# Side-chain substitutions in a minibinder against a putative aspartyl protease

The target was a putative aspartyl protease from Mucilaginibacter.

Target sequence: MSYNLKVLTNGLVICEISVVNPGTGKTATCNALIDTGAEITLLCPSVFDELEFNDNQLAEGGTSSLDGDGKSKVAIVDMKLPSTNWTSFRTLVYRKDISKRVEYDAIIGVNILRNYQFVYHGAKKTAWLDEV

Starting binder sequence: MEELKRELARLLDELKDIIYKKFGKNIAKDMMKALVGYKIGYNNPDEVTEEEMKEILEEAREYIEYLKSQ

Here is the predicted structure of the unmutated complex.
Amino acid sequence: MSYNLKVLTNGLVICEISVVNPGTGKTATCNALIDTGAEITLLCPSVFDELEFNDNQLAEGGTSSLDGDGKSKVAIVDMKLPSTNWTSFRTLVYRKDISKRVEYDAIIGVNILRNYQFVYHGAKKTAWLDEV
Amino acid sequence: MEELKRELARLLDELKDIIYKKFGKNIAKDMMKALVGYKIGYNNPDEVTEEEMKEILEEAREYIEYLKSQ
């Protein structure tokens, strides 16, 4: 099964995602950057907070040294590509500021991407995920 | 209830081993914290009924099988 992704003029690969608080069904949608250089998956605070996690659903996780060792809220979500049957169940996400860019409000990292073949054809501006 | 709690502890240990192997120790630590928060925080552990505990155990078993299938 292949899942098409959008390649922007500047070469970034994005997709629209739906994220769900699995305890309540509360849902948010946003654009996500596909980032093989990110170890973890991030949601910006506005998207994360839209899921309305209860304090008892949240944990604190460590952050990279680049952020000065701050702690970030972490949670479990279910993640979907809305136009497809693609689903990532019970996925760890970090609440973290992402540089304010119009193109995306989330980053999909290697913790998800490791389960797929990611194909990027820069010359053709095409990209997709294949199930392995 | 005590037997159900012991079974949960065994399942969480198995889950920890699987997650550690798949994601490495740093992410695995955060993931286990979030999974425990998700399960325990959603269901008050001091007030969990036997039926609720059985549902928690079933979800843990299903998630373990899901991770093994990836």

All structures and binding changes described here were computed by a model, not measured.

## Trial 1: M31->K + E59->D

Binder M31, in helix 2, packed against target L92, while binder E59, in helix 3, had no steady partner. The predicted effect of M31->K + E59->D on binding was strongly unfavorable. The model could not place the variant reliably, so the starting design remained the template, the best design so far.

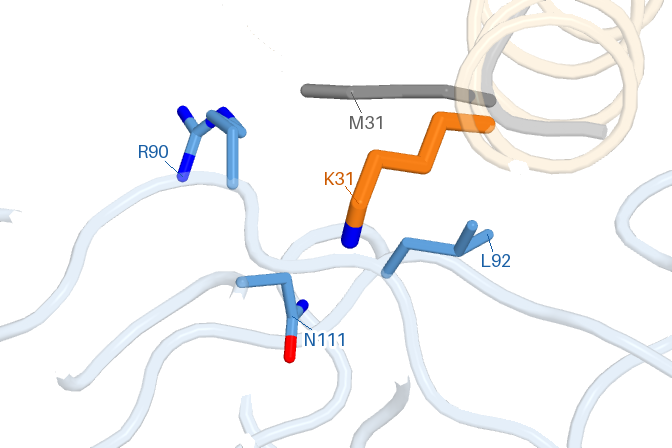
M31->K is overlaid on the template pose, with the old side chain gray, the new one orange, and target R90, L92 and N111 blue. In every panel, a dashed line is a polar contact in that particular model; some don't hold up in repeat predictions, and the text doesn't count them.

## Trial 2: M31->K

Here only the methionine touching target L92 was replaced. Under M31->K, predicted affinity moved sharply downward, again without a dependable pose. Lysine alone was enough to harm this template, perhaps because a charge is costly to bury beside leucine.

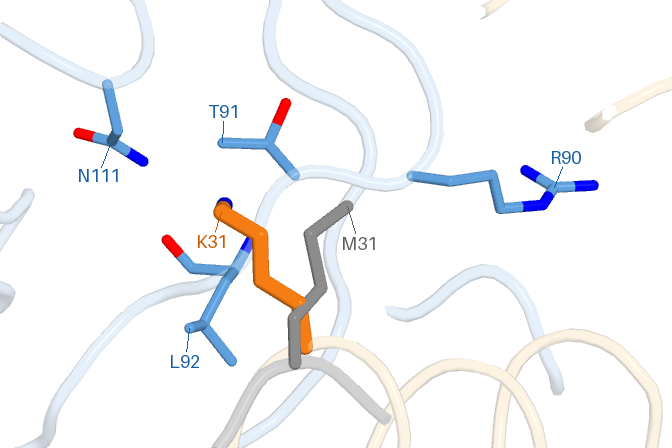
M31->K is overlaid on the template pose near target R90, T91, L92 and N111.

## Trial 3: M31->K + G37->A + E59->D

The substitutions of trial 1 were joined by one at binder G37, which grazed target N56 and Q57 from helix 2. The combination was a predicted gain for binding, and all three substitutions entered the template.

Binder K31 kept the packing against target L92 and hydrogen-bonded to the backbone of target R90. Binder A37 rested on target Q57, and binder D59 formed a salt bridge with R90, although binder F23 lost contact with target R114. Only G37->A separated this variant from trial 1, so alanine made the difference in this background. Its methyl group added packing and probably steadied the helix, which may have let the charged residues settle onto their partners.

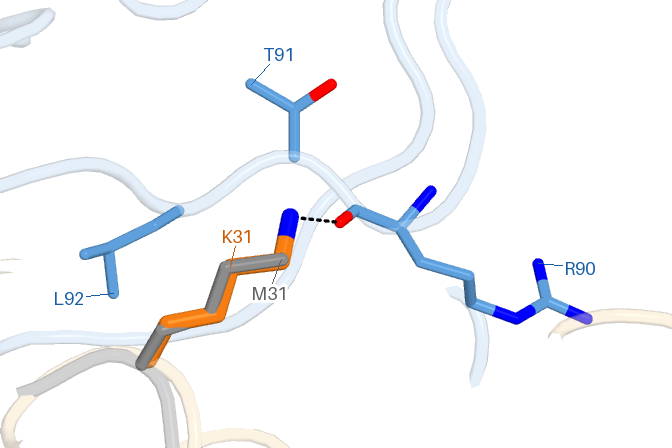
M31->K is shown with target R90, T91 and L92.

## Trial 4: D30->S

Binder D30, in helix 2, lay against target G61 and Y94 and hydrogen-bonded to Y94 and the backbone of target G62. With D30->S, the binder was expected to bind far less tightly, and the template was kept. No reliable pose emerged. Serine was probably too short to sustain both hydrogen bonds.

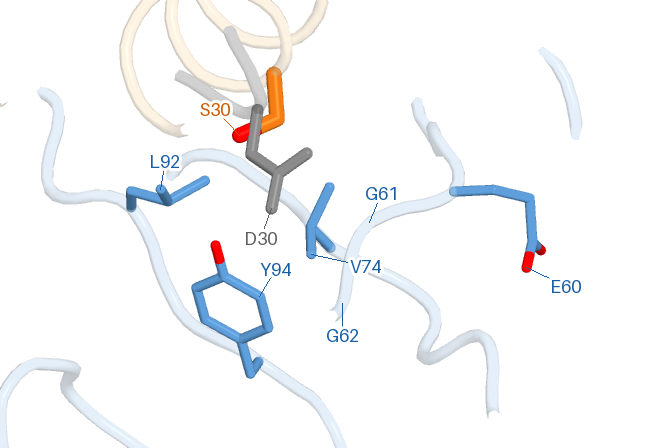
D30->S is overlaid on the template pose near target G61, G62 and Y94.

## Trial 5: K31->E

Binder K31 touched target L92 and hydrogen-bonded to the backbone of target R90. Against the template, K31->E likely lost on predicted binding by a wide margin and was dropped. Its placement was uncertain. A backbone carbonyl can accept a hydrogen bond from lysine, and glutamate presumably could not supply one.

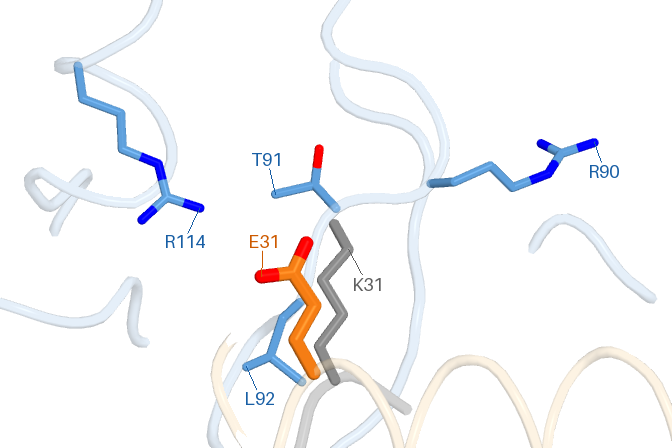
K31->E is shown with target R90, T91, L92 and R114.

## Trial 6: K33->F

Binder K33, in helix 2, hydrogen-bonded to the backbone of target E60. The computed effect of K33->F on binding was very unfavorable, leaving the template unchanged. The model found no convincing arrangement, possibly because the ring added nonpolar bulk while removing a hydrogen-bond donor.

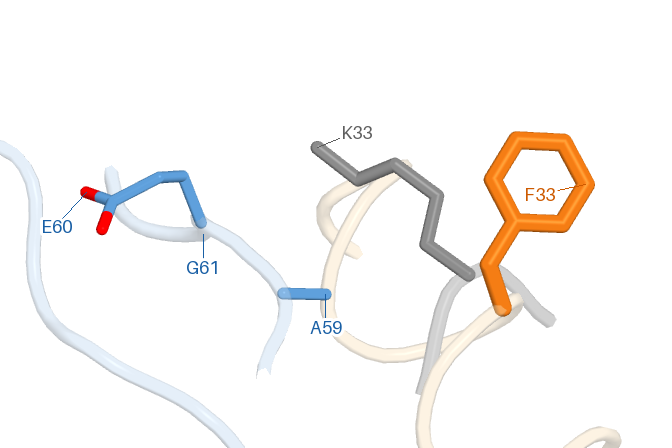
K33->F is overlaid on the template pose near target A59, E60 and G61.

## Trial 7: F23->R

Binder F23, in the loop after helix 1, leaned on target N111. Under F23->R, modelled affinity fell steeply, and phenylalanine stayed. With no trustworthy pose, the cause was unclear, although a long, positively charged side chain may have suited this site poorly.

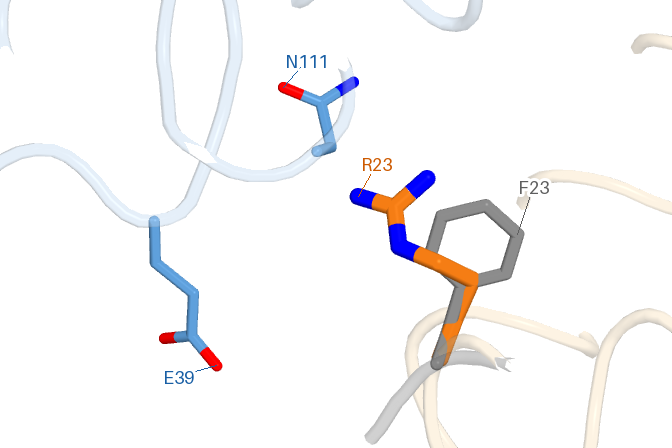
F23->R is overlaid on the template pose near target E39 and N111.

## Trial 8: K22->Q + K31->N + Y66->R

Binder K22, in helix 1, hydrogen-bonded through its backbone to target R114, with their positive charges close together. Binder K31 engaged target R90 and L92, and binder Y66, in helix 3, lay against target F89. The set was a predicted loss for binding and was not retained.

Binder Q22 kept the backbone bond without the charge repulsion, binder R66 still touched F89, and binder A34 and A37 gained contacts with target V74 and L58, respectively. Binder N31 reached L92 but no longer bonded to R90. That missing bond could explain the loss, but no substitution was isolated.

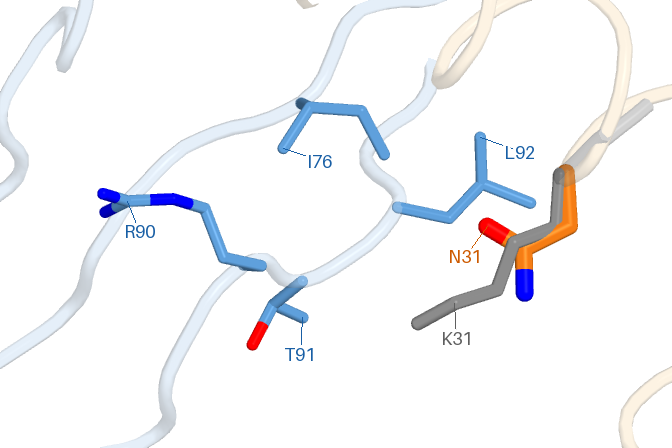
K31->N is shown with target I76, R90, T91 and L92.

## Trial 9: D30->E + G41->Q

Binder D30 engaged target G61, G62 and Y94, while binder G41, at the end of helix 2, only brushed target N56. With D30->E + G41->Q, the binder was expected to bind much less tightly, and the template stood. The complex could not be modelled with confidence. Glutamate may have overshot the hydrogen-bond partners of aspartate, though added bulk at position 41 could also have been responsible.

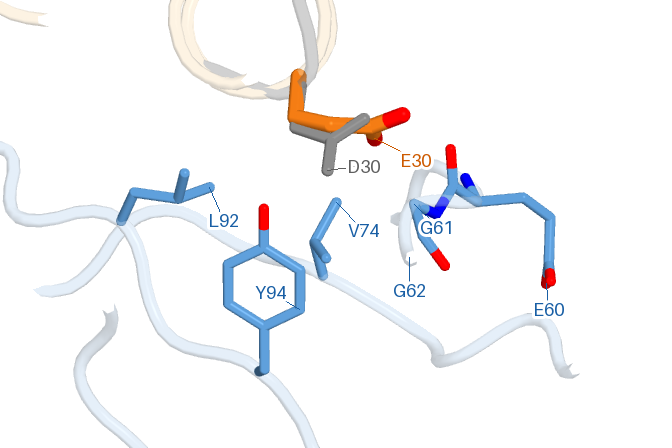
D30->E is overlaid on the template pose near target G61, G62 and Y94.

## Trial 10: Y42->M

Binder Y42, in the loop after helix 2, made only glancing contact with target N56. Against the template, Y42->M likely tied on predicted binding, and tyrosine was kept. Methionine settled against target G23, suggesting that this position could accommodate a different large side chain.

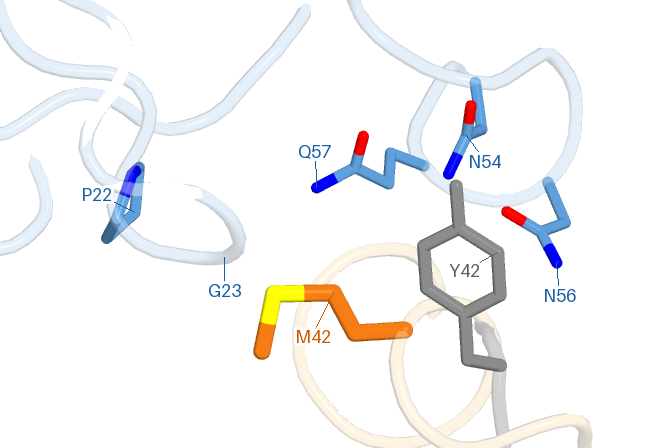
Y42->M is shown with target P22, G23, N56 and Q57.

## Trial 11: I27->N

Binder I27, in helix 2, packed against target E39 and I40. The predicted effect of I27->N on binding was strongly unfavorable, and it was discarded. No well-defined pose remained. A polar amide was probably a poor replacement for the branched hydrocarbon against I40.

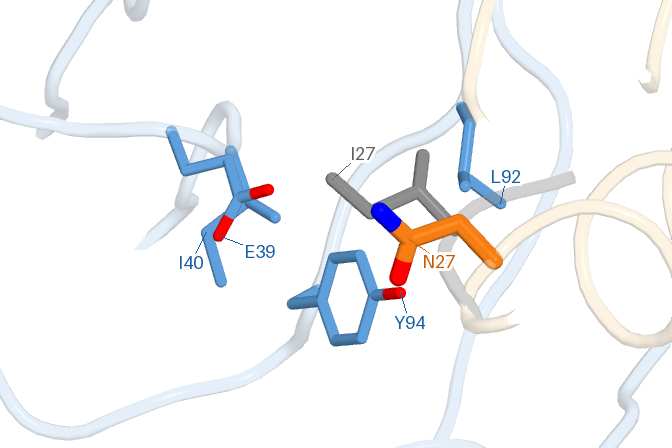
I27->N is overlaid on the template pose near target E39, I40, L92 and Y94.

## Trial 12: A37->S + Y42->F + D59->N

In the binder, A37 touched target Q57, Y42 grazed target N56, and D59 paired with target R90. Under these substitutions, computed affinity moved far downward, and none was kept. The binding geometry was unresolved. Asparagine lacks the charge for a salt bridge and serine favors helices less than alanine, but the individual effects could not be separated.

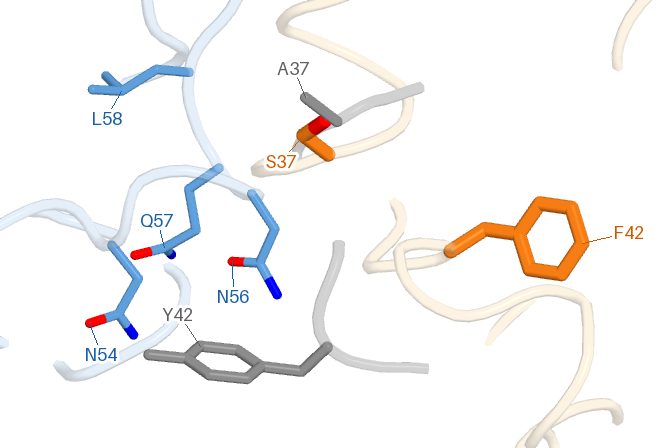
A37->S + Y42->F is overlaid on the template pose near target N54, N56, Q57 and L58.

## Trial 13: I27->K + K31->W + A34->H

Along binder helix 2, I27 met target E39 and I40, K31 met target R90 and L92, and A34 met target A75 and I76. The combination was a large predicted loss for binding and was set aside. The model gave no reliable placement. Crowding by two rings, or a charge at a nonpolar contact, might each have contributed.

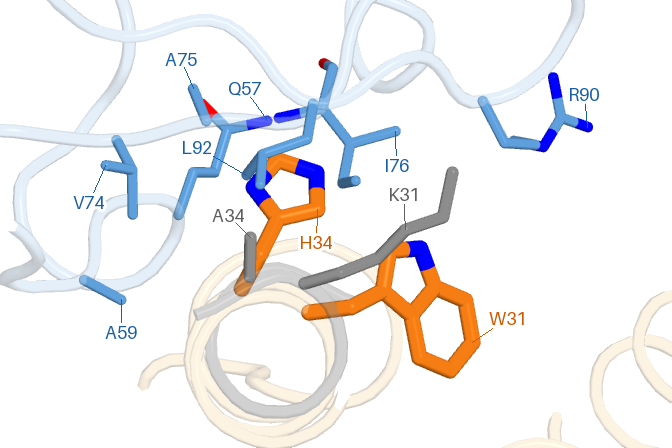
K31->W + A34->H is overlaid on the template pose near target A75, I76, R90 and L92.

## Trial 14: K39->L

Binder K39, in helix 2, had no persistent contact with the target. With K39->L, the binder was expected to bind more tightly, and this variant became the template.

Leucine had no steady target partner either, but binder K31 gained packing against target I76, and binder A34 against target V74. The benefit was presumably indirect, perhaps through the stability or seating of helix 2.

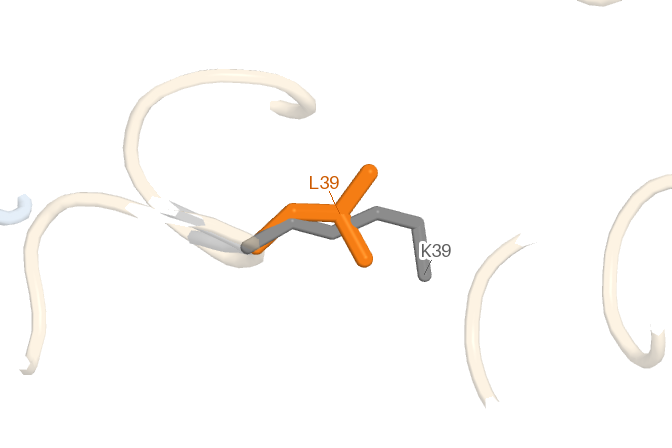
K39->L is shown with no target residue close enough to draw.

## Trial 15: K31->M + A37->G + Y66->F

Binder K31 contacted target I76, L92 and the R90 backbone, while binder A37 and Y66 rested on target Q57 and F89, respectively. Against the template, this set likely lost on predicted binding and was not carried forward.

Binder M31 kept only L92, binder G37 merely brushed target N56 and Q57, and binder F66 still met F89. Binder K33 gained contact with target A59, but binder D59 lost its salt bridge to R90. This fitted the idea that positions 31, 37 and 59 worked together, though a contribution from Y66->F could not be excluded.

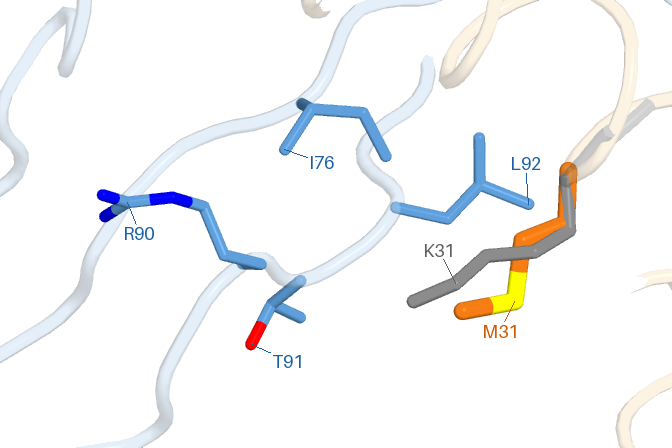
K31->M is shown with target I76, R90, T91 and L92.

## Trial 16: F23->Q + I40->M

Binder F23 touched target N111, and binder I40, in helix 2, had no steady target partner. The predicted effect of F23->Q + I40->M on binding was favorable, and both entered the template.

Binder Q23 still met N111, binder M40 made no lasting target contact, and binder A34 lost its contact with target V74. These contacts did not explain the gain, and neither substitution could be credited alone.

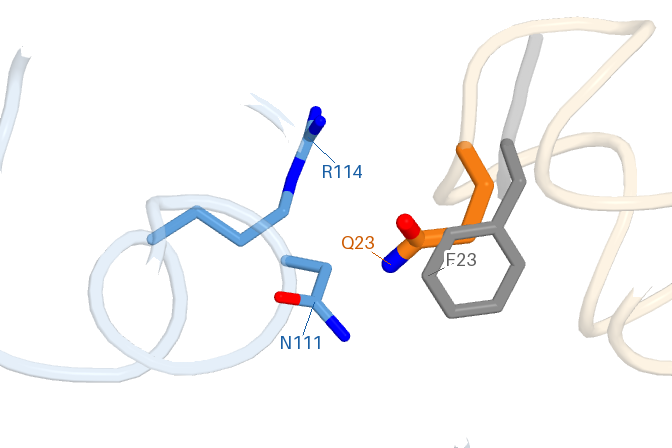
F23->Q is shown with target N111 and R114.

## The resulting design and what the predictions favored

The best design came from trial 16 and carried F23->Q + M31->K + G37->A + K39->L + I40->M + E59->D. Its interface was modelled with confidence, and its predicted binding was far better than that of the starting design.

Final binder sequence: MEELKRELARLLDELKDIIYKKQGKNIAKDKMKALVAYLMGYNNPDEVTEEEMKEILEDAREYIEYLKSQ

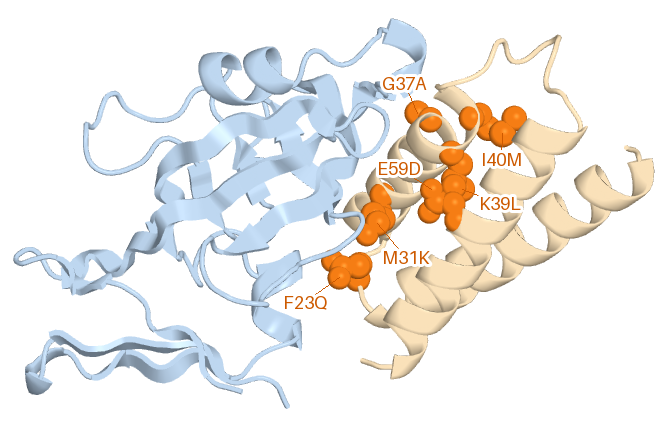
The whole final complex is shown with the target pale blue, the binder pale orange, and side chains that differ from the start as orange spheres.

The predictions favored an interface carried by binder helix 2. It placed a hydrophobic I27 against target E39 and I40, an aspartate at 30 bonding to target G62 and Y94, and lysines at 31 and 33 reaching the backbones of target R90 and E60. Small alanines fitted at 34, against target A75 and I76, and at 37, against target Q57. Lysine at 31 was favored only alongside alanine at 37.

Target R90 was a hub, also engaged by the binder's acidic D59 and aromatic Y38 and Y63, with binder Y66 on neighboring target F89. Binder Y42 ended up hydrogen-bonded to target N21, G23 and Q57, although methionine had been tolerated there earlier. The predictions also favored leucine at binder position 39, and glutamine at 23 together with methionine at 40.

The single substitutions to avoid, by these predictions, were arginine at binder position 23, asparagine at 27, serine at 30, glutamate at 31 and phenylalanine at 33. Bulky rings at 31 and 34 and a neutral residue at 59 were also disfavored, but only in combinations that left their individual costs unknown.